Target, the Escherichia coli PanD regulatory factor: MKLTIIRLEKFSDQDRIDLQKIWPEYSPSSLQVDDNHRIYAARFNERLLAAVRVTLSGTEGALDSLRVREVTRRRGVGQYLLEEVLRNNPGVSCWWMADAGVEDRGVMTAFMQALGFTAQQGGWEKC

Starting design, a 92-residue minibinder: NPKRSREQALEKGREILEKFGGELSEGEREIFERKVAEQAKNPAFYQALKEVSDEELRDFFSKVRALPTLEEVADAIEDFLLAALLDYWRRQ

Predicted starting complex, target first:
């Protein structure tokens, strides 16, 4: 039993249930993935606990919709998720996350800075 | 011993209901026991459940009483037991 970061290419019935808890604003059936539009998720005890969307364009990567289920907040799940996304995409030289939709920019800035991102106007960047 | 660990987790779940679940309906208690039984298949679950404090249990059961549907109760119980497992895993 351990926390594992996975790339979701196919969604099981349980994955759809868990994604609905992570992203109540999205229909799981409307989420589309391909080599350049990816979903990475944190899995623990057969459940998805966090997820993030990744858009790849050349050597640039964009992160959006980073969400950790409330039950797992402050347990390091979000940090581990992003660390593994960056590690698994070494061809990306520059990462961006927009601040649109972020509830608490101050908290998110501290979180992103711990991951090596720099606060910029409109978001966070790691190049 | 996975079989003994599972039996201990089920027993612990009943002890928790006896001590903290007095305000729950029969249906809500049945849901709690079922969710404990599902997690008890994990051999680490008994130890994880033992390490949940009385304060955490009291807070949790207080919140469950306020939930309007059995579906929400089941989700809250599942999340609580997952958190206990995650906290236990982090301490290893």
């Amino acid at each position: 039993m351990k926390l594992t970061i996975i790339r979701l290419e196919k969604f099981s019935d349980q994955d759809r249930i868990d994604l609905q808890k992570i992203w109540p604003e999205y229909s799981p059936s409307s989420l589309q993935v391909d080599d350049n539009h990816r979903i990475y998720a944190a899995r623990f005890n057969e459940r998805l606990l966090a997820a993030v969307r990744v858009t790849l364009s050349g050597t640039e990567g964009a992160l959006d919709s980073l969400r950790v289920r409330e039950v797992t907040r402050r347990r390091g799940v979000g940090q581990y998720l992003l660390e593994e996304v960056l590690r698994n995409n070494p061809g990306v030289s520059c990462w961006w996350m927009a601040d649109a939709g972020v509830e608490d920019r101050g908290v998110m800035t501290a979180f992103m800075q711990a991951l090596g991102f720099t606060a910029q106007q409109g978001g966070w960047e790691k190049c | 011993n996975p079989k003994r660990s599972r039996e201990q987790a089920l027993e612990k779940g009943r002890e928790i209901l006896e001590k903290f679940g007095g305000e729950l309906s029969e249906g809500e208690r049945e849901i709690f026991e079922r969710k404990v039984a599902e997690q008890a298949k994990n051999p680490a679950f008994y130890q994880a459940l033992k390490e949940v404090s009385d304060e955490e249990l009291r807070d949790f059961f207080s919140k469950v009483r306020a939930l309007p549907t059995l579906e929400e109760v089941a989700d809250a119980i599942e999340d609580f037991l997952l958190a206990a497992l995650l906290d236990y895993w982090r301490r290893q």

The site combines a hydrophobic surface around target M1, L3 and F44 with the basic residues K21, R47, R69 and R75. Binder helix 5 lays L85, L86 and W89 on that surface and meets the charges with D75, E78, D79 and D87, while binder Q39 and N42 hydrogen-bond to target N45. All structures and outcomes here are computed, and binding has not been measured.

## Variant 1

The E78A/W89A/R90D variant, modelled with the target, seems to bind about as well as the starting design, which remains the current lead. Binder A78 loses the salt bridge to target R47, and A89 keeps target F44 but gives up M1 and L3. New salt bridges may compensate: binder D90 pairs with target R75, and binder D79 with target K21 and R47.

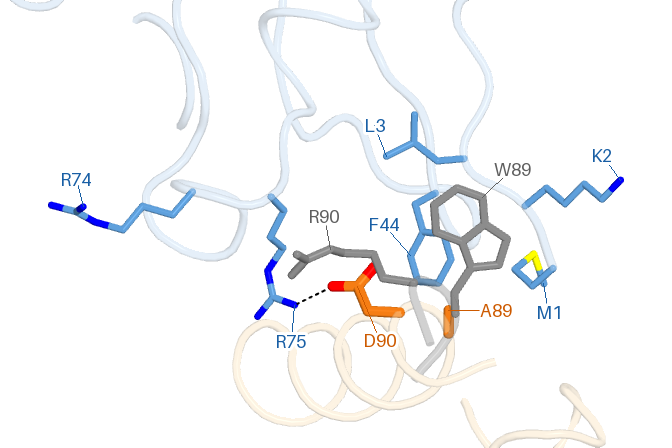
W89A and R90D beside target M1, L3, F44 and R75, with old side chains gray, new ones orange and target residues blue. Dashes in these pictures mark polar contacts in a single prediction; the text counts only contacts that most of the models share.

## Variant 2

The I31A/E78D/L86F variant looks like a better binder in the prediction and becomes the current lead. Binder L86 lay against target F44, T72 and R75; the larger F86 ring meets F44, L49 and V77, plausibly filling this hydrophobic patch better. Binder D78 pairs with target K21 as well as R47, while position 31 has no stable contact either way. No single replacement can take the credit.

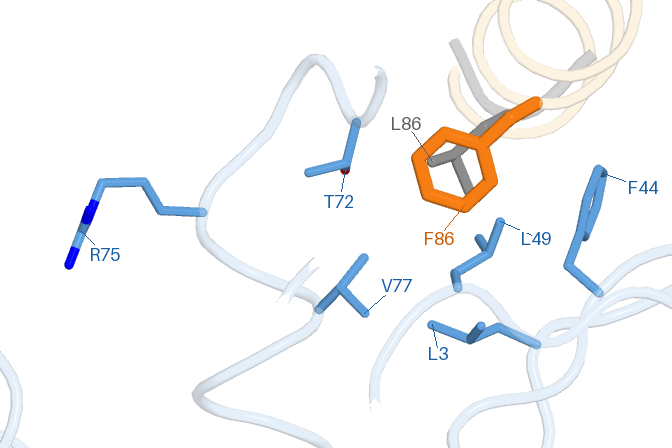
L86F among target F44, L49, T72, R75 and V77.

## Variant 3

Versus the current lead, E56K/F86L/R90L is predicted to be about equally good, so the lead stays. Binder L86 loses target V77, and K56 brings a positive charge near target R75. However, binder L90 rests against R75, whereas the lead's R90 has no lasting contact. These changes may cancel out.

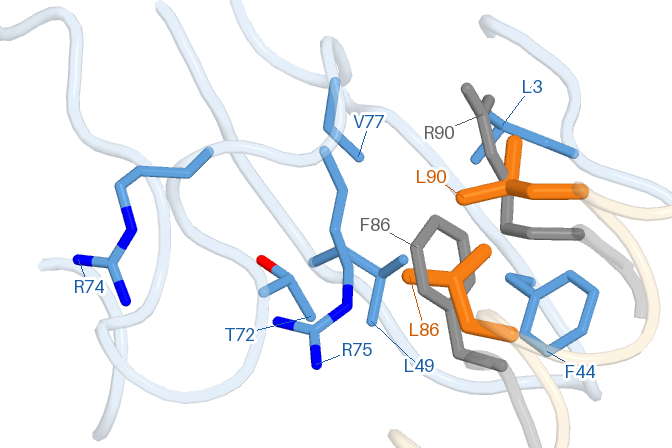
F86L and R90L with target F44, L49, R75 and V77.

## Variant 4

Built from the current lead, E28M/Q39H/W89S is computed to bind more weakly and is dropped. Binder W89 covers target M1, K2, L3 and F44 and hydrogen-bonds to the M1 backbone; the small serine keeps only F44. Binder H39 loses the hydrogen bond to target N45, and position 28 stays out of the interface. Either loss could explain the decline.

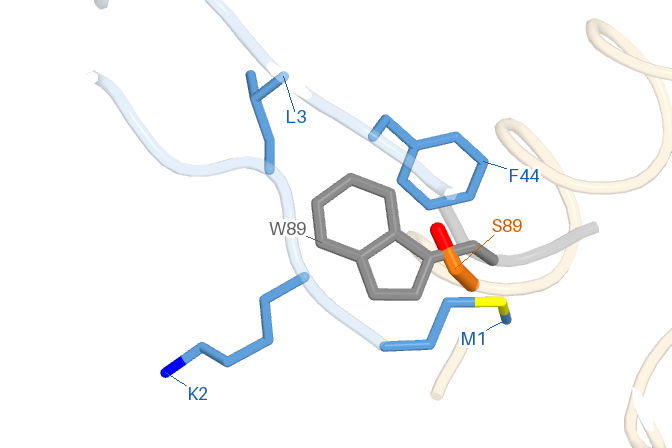
W89S beside target M1, K2, L3 and F44.

## Variant 5

The A44I/D78A/R90Y variant, modelled in the complex, is seemingly a stronger binder and becomes the current lead. Binder I44 packs against target M1, which alanine only grazed. Binder Y90 lies along target R75 and hydrogen-bonds to its backbone. These additions may outweigh the salt bridges to target K21 and R47 that A78 gives up, especially as binder D79 now reaches R47.

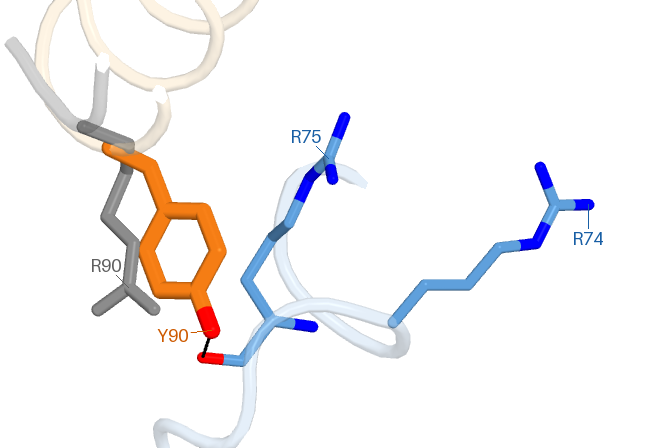
R90Y next to target R74 and R75.

## Variant 6

The Q39R/W89Y/Y90K variant looks like a far worse binder in the model, and the lead is kept. The replaced residues hydrogen-bond to target N45 and the backbones of M1 and R75. The variant cannot be placed reliably, so its contacts offer no explanation. Added positive charge facing a basic site is one possible cause.

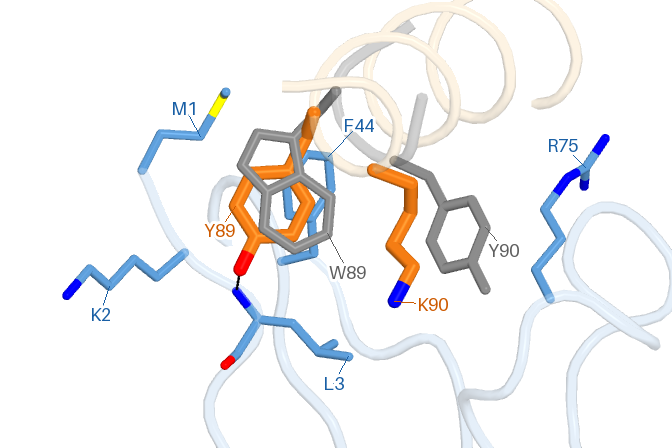
W89Y and Y90K with target M1, L3, F44 and R75.

## Variant 7

Versus the current lead, K19R/V73A/D75S/Y90L is expected to be the weaker binder and is set aside. Binder L90 touches target R74 instead of holding R75, which also loses its contacts with binder F86 and D87. Binder S75 trades a salt bridge to target K21 for a hydrogen bond, while positions 19 and 73 make no stable contact. The looser hold on target R75 is a plausible cause.

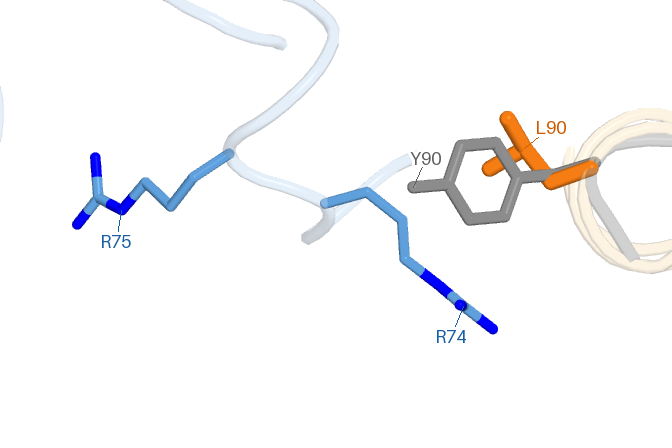
Y90L next to target R74 and R75.

## Variant 8

The F45L/D59E/D75S/A78D variant is built from the current lead. It is predicted to bind more strongly and takes over as lead. Binder D78 regains the salt bridge to target R47, while S75 again hydrogen-bonds to target K21 in place of a salt bridge. The restored pair may help, although binder positions 45 and 59, which lack steady target contacts, could act through the fold.

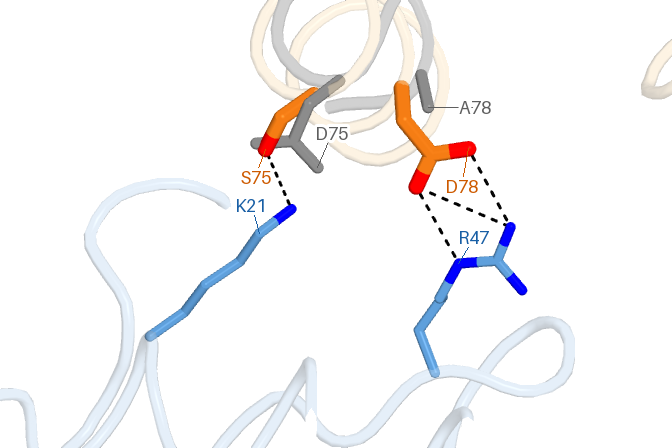
D75S and A78D facing target K21 and R47.

## Variant 9

The Q39K/S75W/L82H variant, modelled with the target, seems a much weaker binder and is discarded. In the lead, binder Q39 and S75 hydrogen-bond to target N45 and K21, and binder L82 nestles against target F44, R47 and L49. No dependable binding arrangement emerges for the variant, so a poor fit of the polar histidine or bulky tryptophan is only a guess.

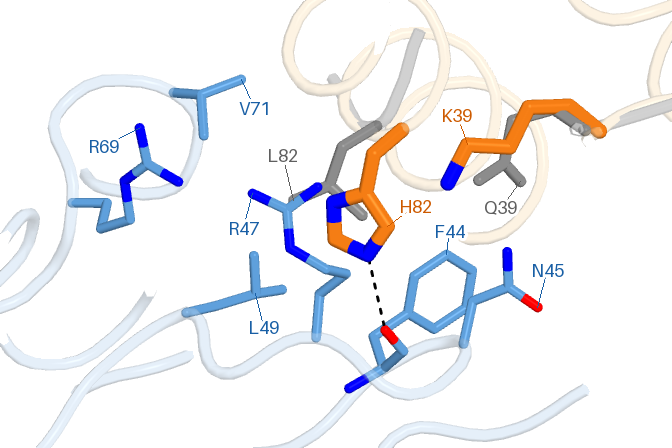
L82H and Q39K with target F44, N45, R47 and L49.

## Variant 10

The Q39K/D79V/F86L variant looks far worse in predicted binding, leaving the lead unchanged. Valine cannot make binder D79's salt bridges to target K21 and R69. The other replacements remove the glutamine that meets target N45 and the ring that reaches target V77. Any of these could matter, but the complex is too uncertain to show new contacts.

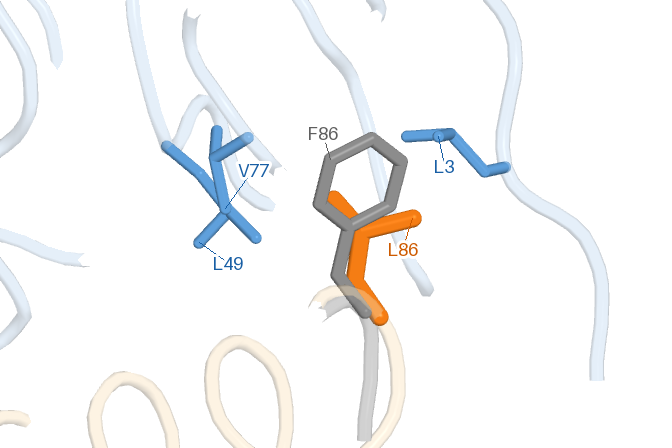
F86L near target L3, L49 and V77, with the old binder laid onto the new pose.

## Variant 11

Versus the current lead, E18A/L82V/F86L is computed to be much the weaker binder and is not kept. Binder V82 only brushes target F44, R47 and L49. Binder L86 retains target F44 and T72 but loses L49, R75 and V77, and position 18 has no stable contact. Shrinking neighbouring side chains on one helix face probably leaves the centre of the interface underfilled.

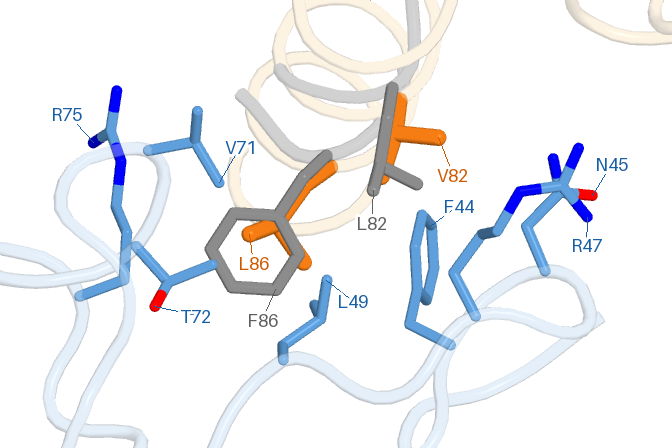
F86L and L82V against target F44, R47, L49, T72 and R75.

## Variant 12

Built from the current lead, N42F/A83W/L85V/W89H is predicted to bind more weakly, so the lead stands. Binder F42 adds target E46, W83 adds target R73, and V85 settles on target F44. However, binder H89 loses packing with target M1, K2 and L3 despite keeping the backbone hydrogen bond. Target N45 also loses its hydrogen bonds to binder positions 39 and 42. The added bulk apparently does not repay these losses.

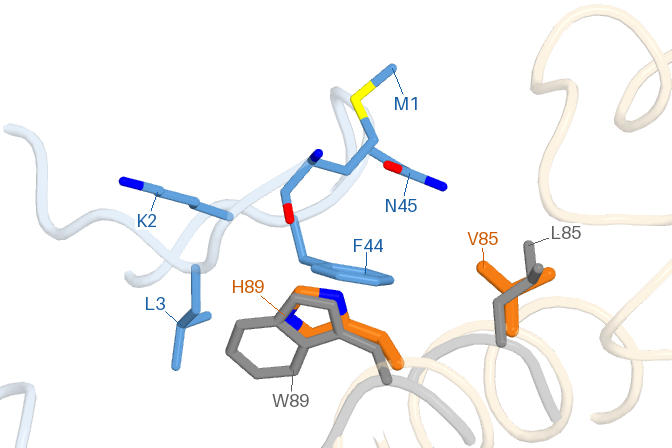
W89H and L85V beside target M1, K2, L3, F44 and N45.

## Variant 13

The F86Y/D87W/R91D variant, modelled in the complex, seems little different as a binder and is not carried forward. Binder Y86 keeps most of the phenylalanine's packing and hydrogen-bonds to the target R75 backbone. Binder W87 swaps a salt bridge to R75 for packing against target R73 and R75, while D91 turns a like-charge approach to R75 into a salt bridge. The exchange appears roughly even.

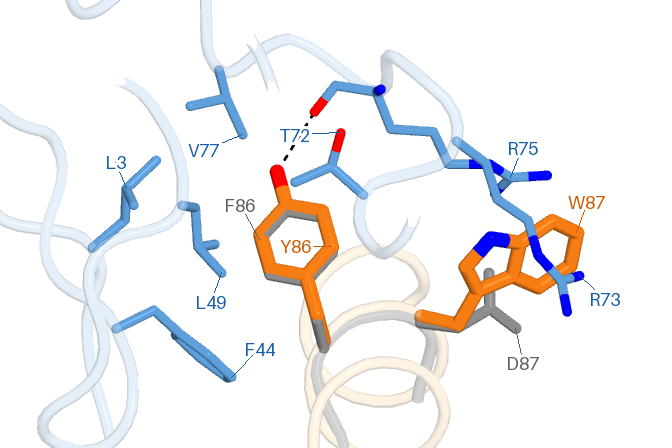
F86Y and D87W with target F44, L49, R73, R75 and V77.

## Variant 14

The E26P/L82V/F86L/Y90Q variant looks like a far worse binder in the prediction and is dropped. Binder V82 keeps only target R47, and L86 loses target L49 and V77, although Q90 still holds target R75. This echoes variant 11 and again suggests an underfilled centre. Binder P26 has no steady target contact but could disturb helix 2.

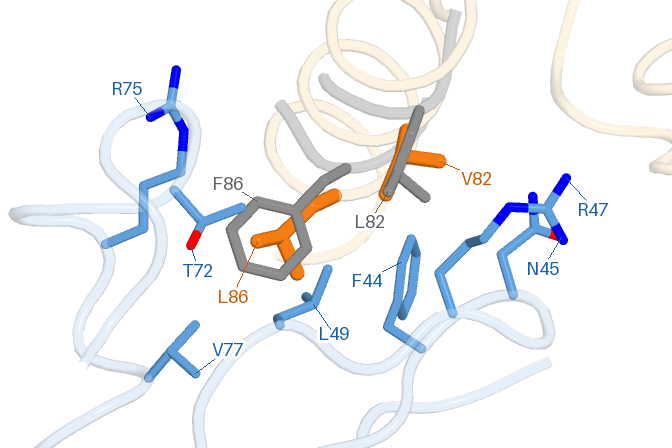
F86L and L82V among target F44, R47, L49 and V77.

## The resulting design

The best design is variant 8, which carries I31A/A44I/F45L/D59E/D75S/E78D/L86F/R90Y relative to the start and is predicted to bind far better than it.

Final sequence: NPKRSREQALEKGREILEKFGGELSEGEREAFERKVAEQAKNPILYQALKEVSDEELREFFSKVRALPTLEEVASAIDDFLLAALFDYWYRQ

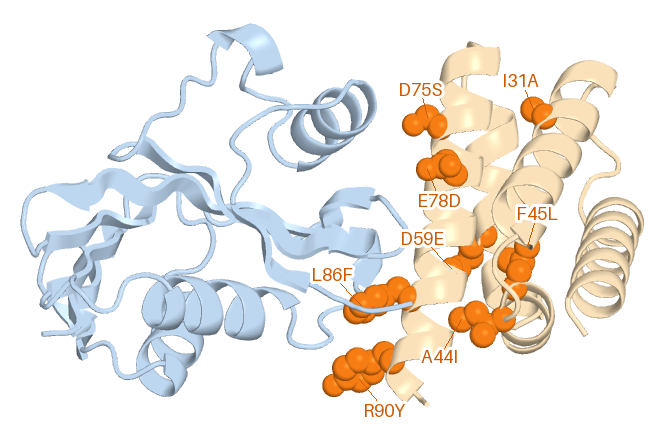
The whole final complex, with the target pale blue, the binder pale orange and side chains that differ from the start as orange spheres.

## What the target wants

Replacements always come in groups here, so preferences at single positions are inferences. The predictions favor a well-filled hydrophobic centre over target F44, L49 and V77, with leucine at binder position 82 and phenylalanine or tyrosine at 86. Leucine at 86 is tolerated in one combination, but both variants that also shrink L82 fare far worse.

Nearby, they favor binder W89 and I44 against the target's N-terminus and Y90 along target R75. Variants with a smaller residue at 89 do worse, except for an early one that also gains salt bridges.

Among polar contacts, they favor binder Q39 facing target N45, and acidic residues at binder 78 and 79 facing target R47, K21 and R69. Individual salt bridges can be traded, and serine suffices at binder 75. The changes to avoid are those that thin the central packing, give up the Q39 hydrogen bond, or bring more positive charge toward this basic site.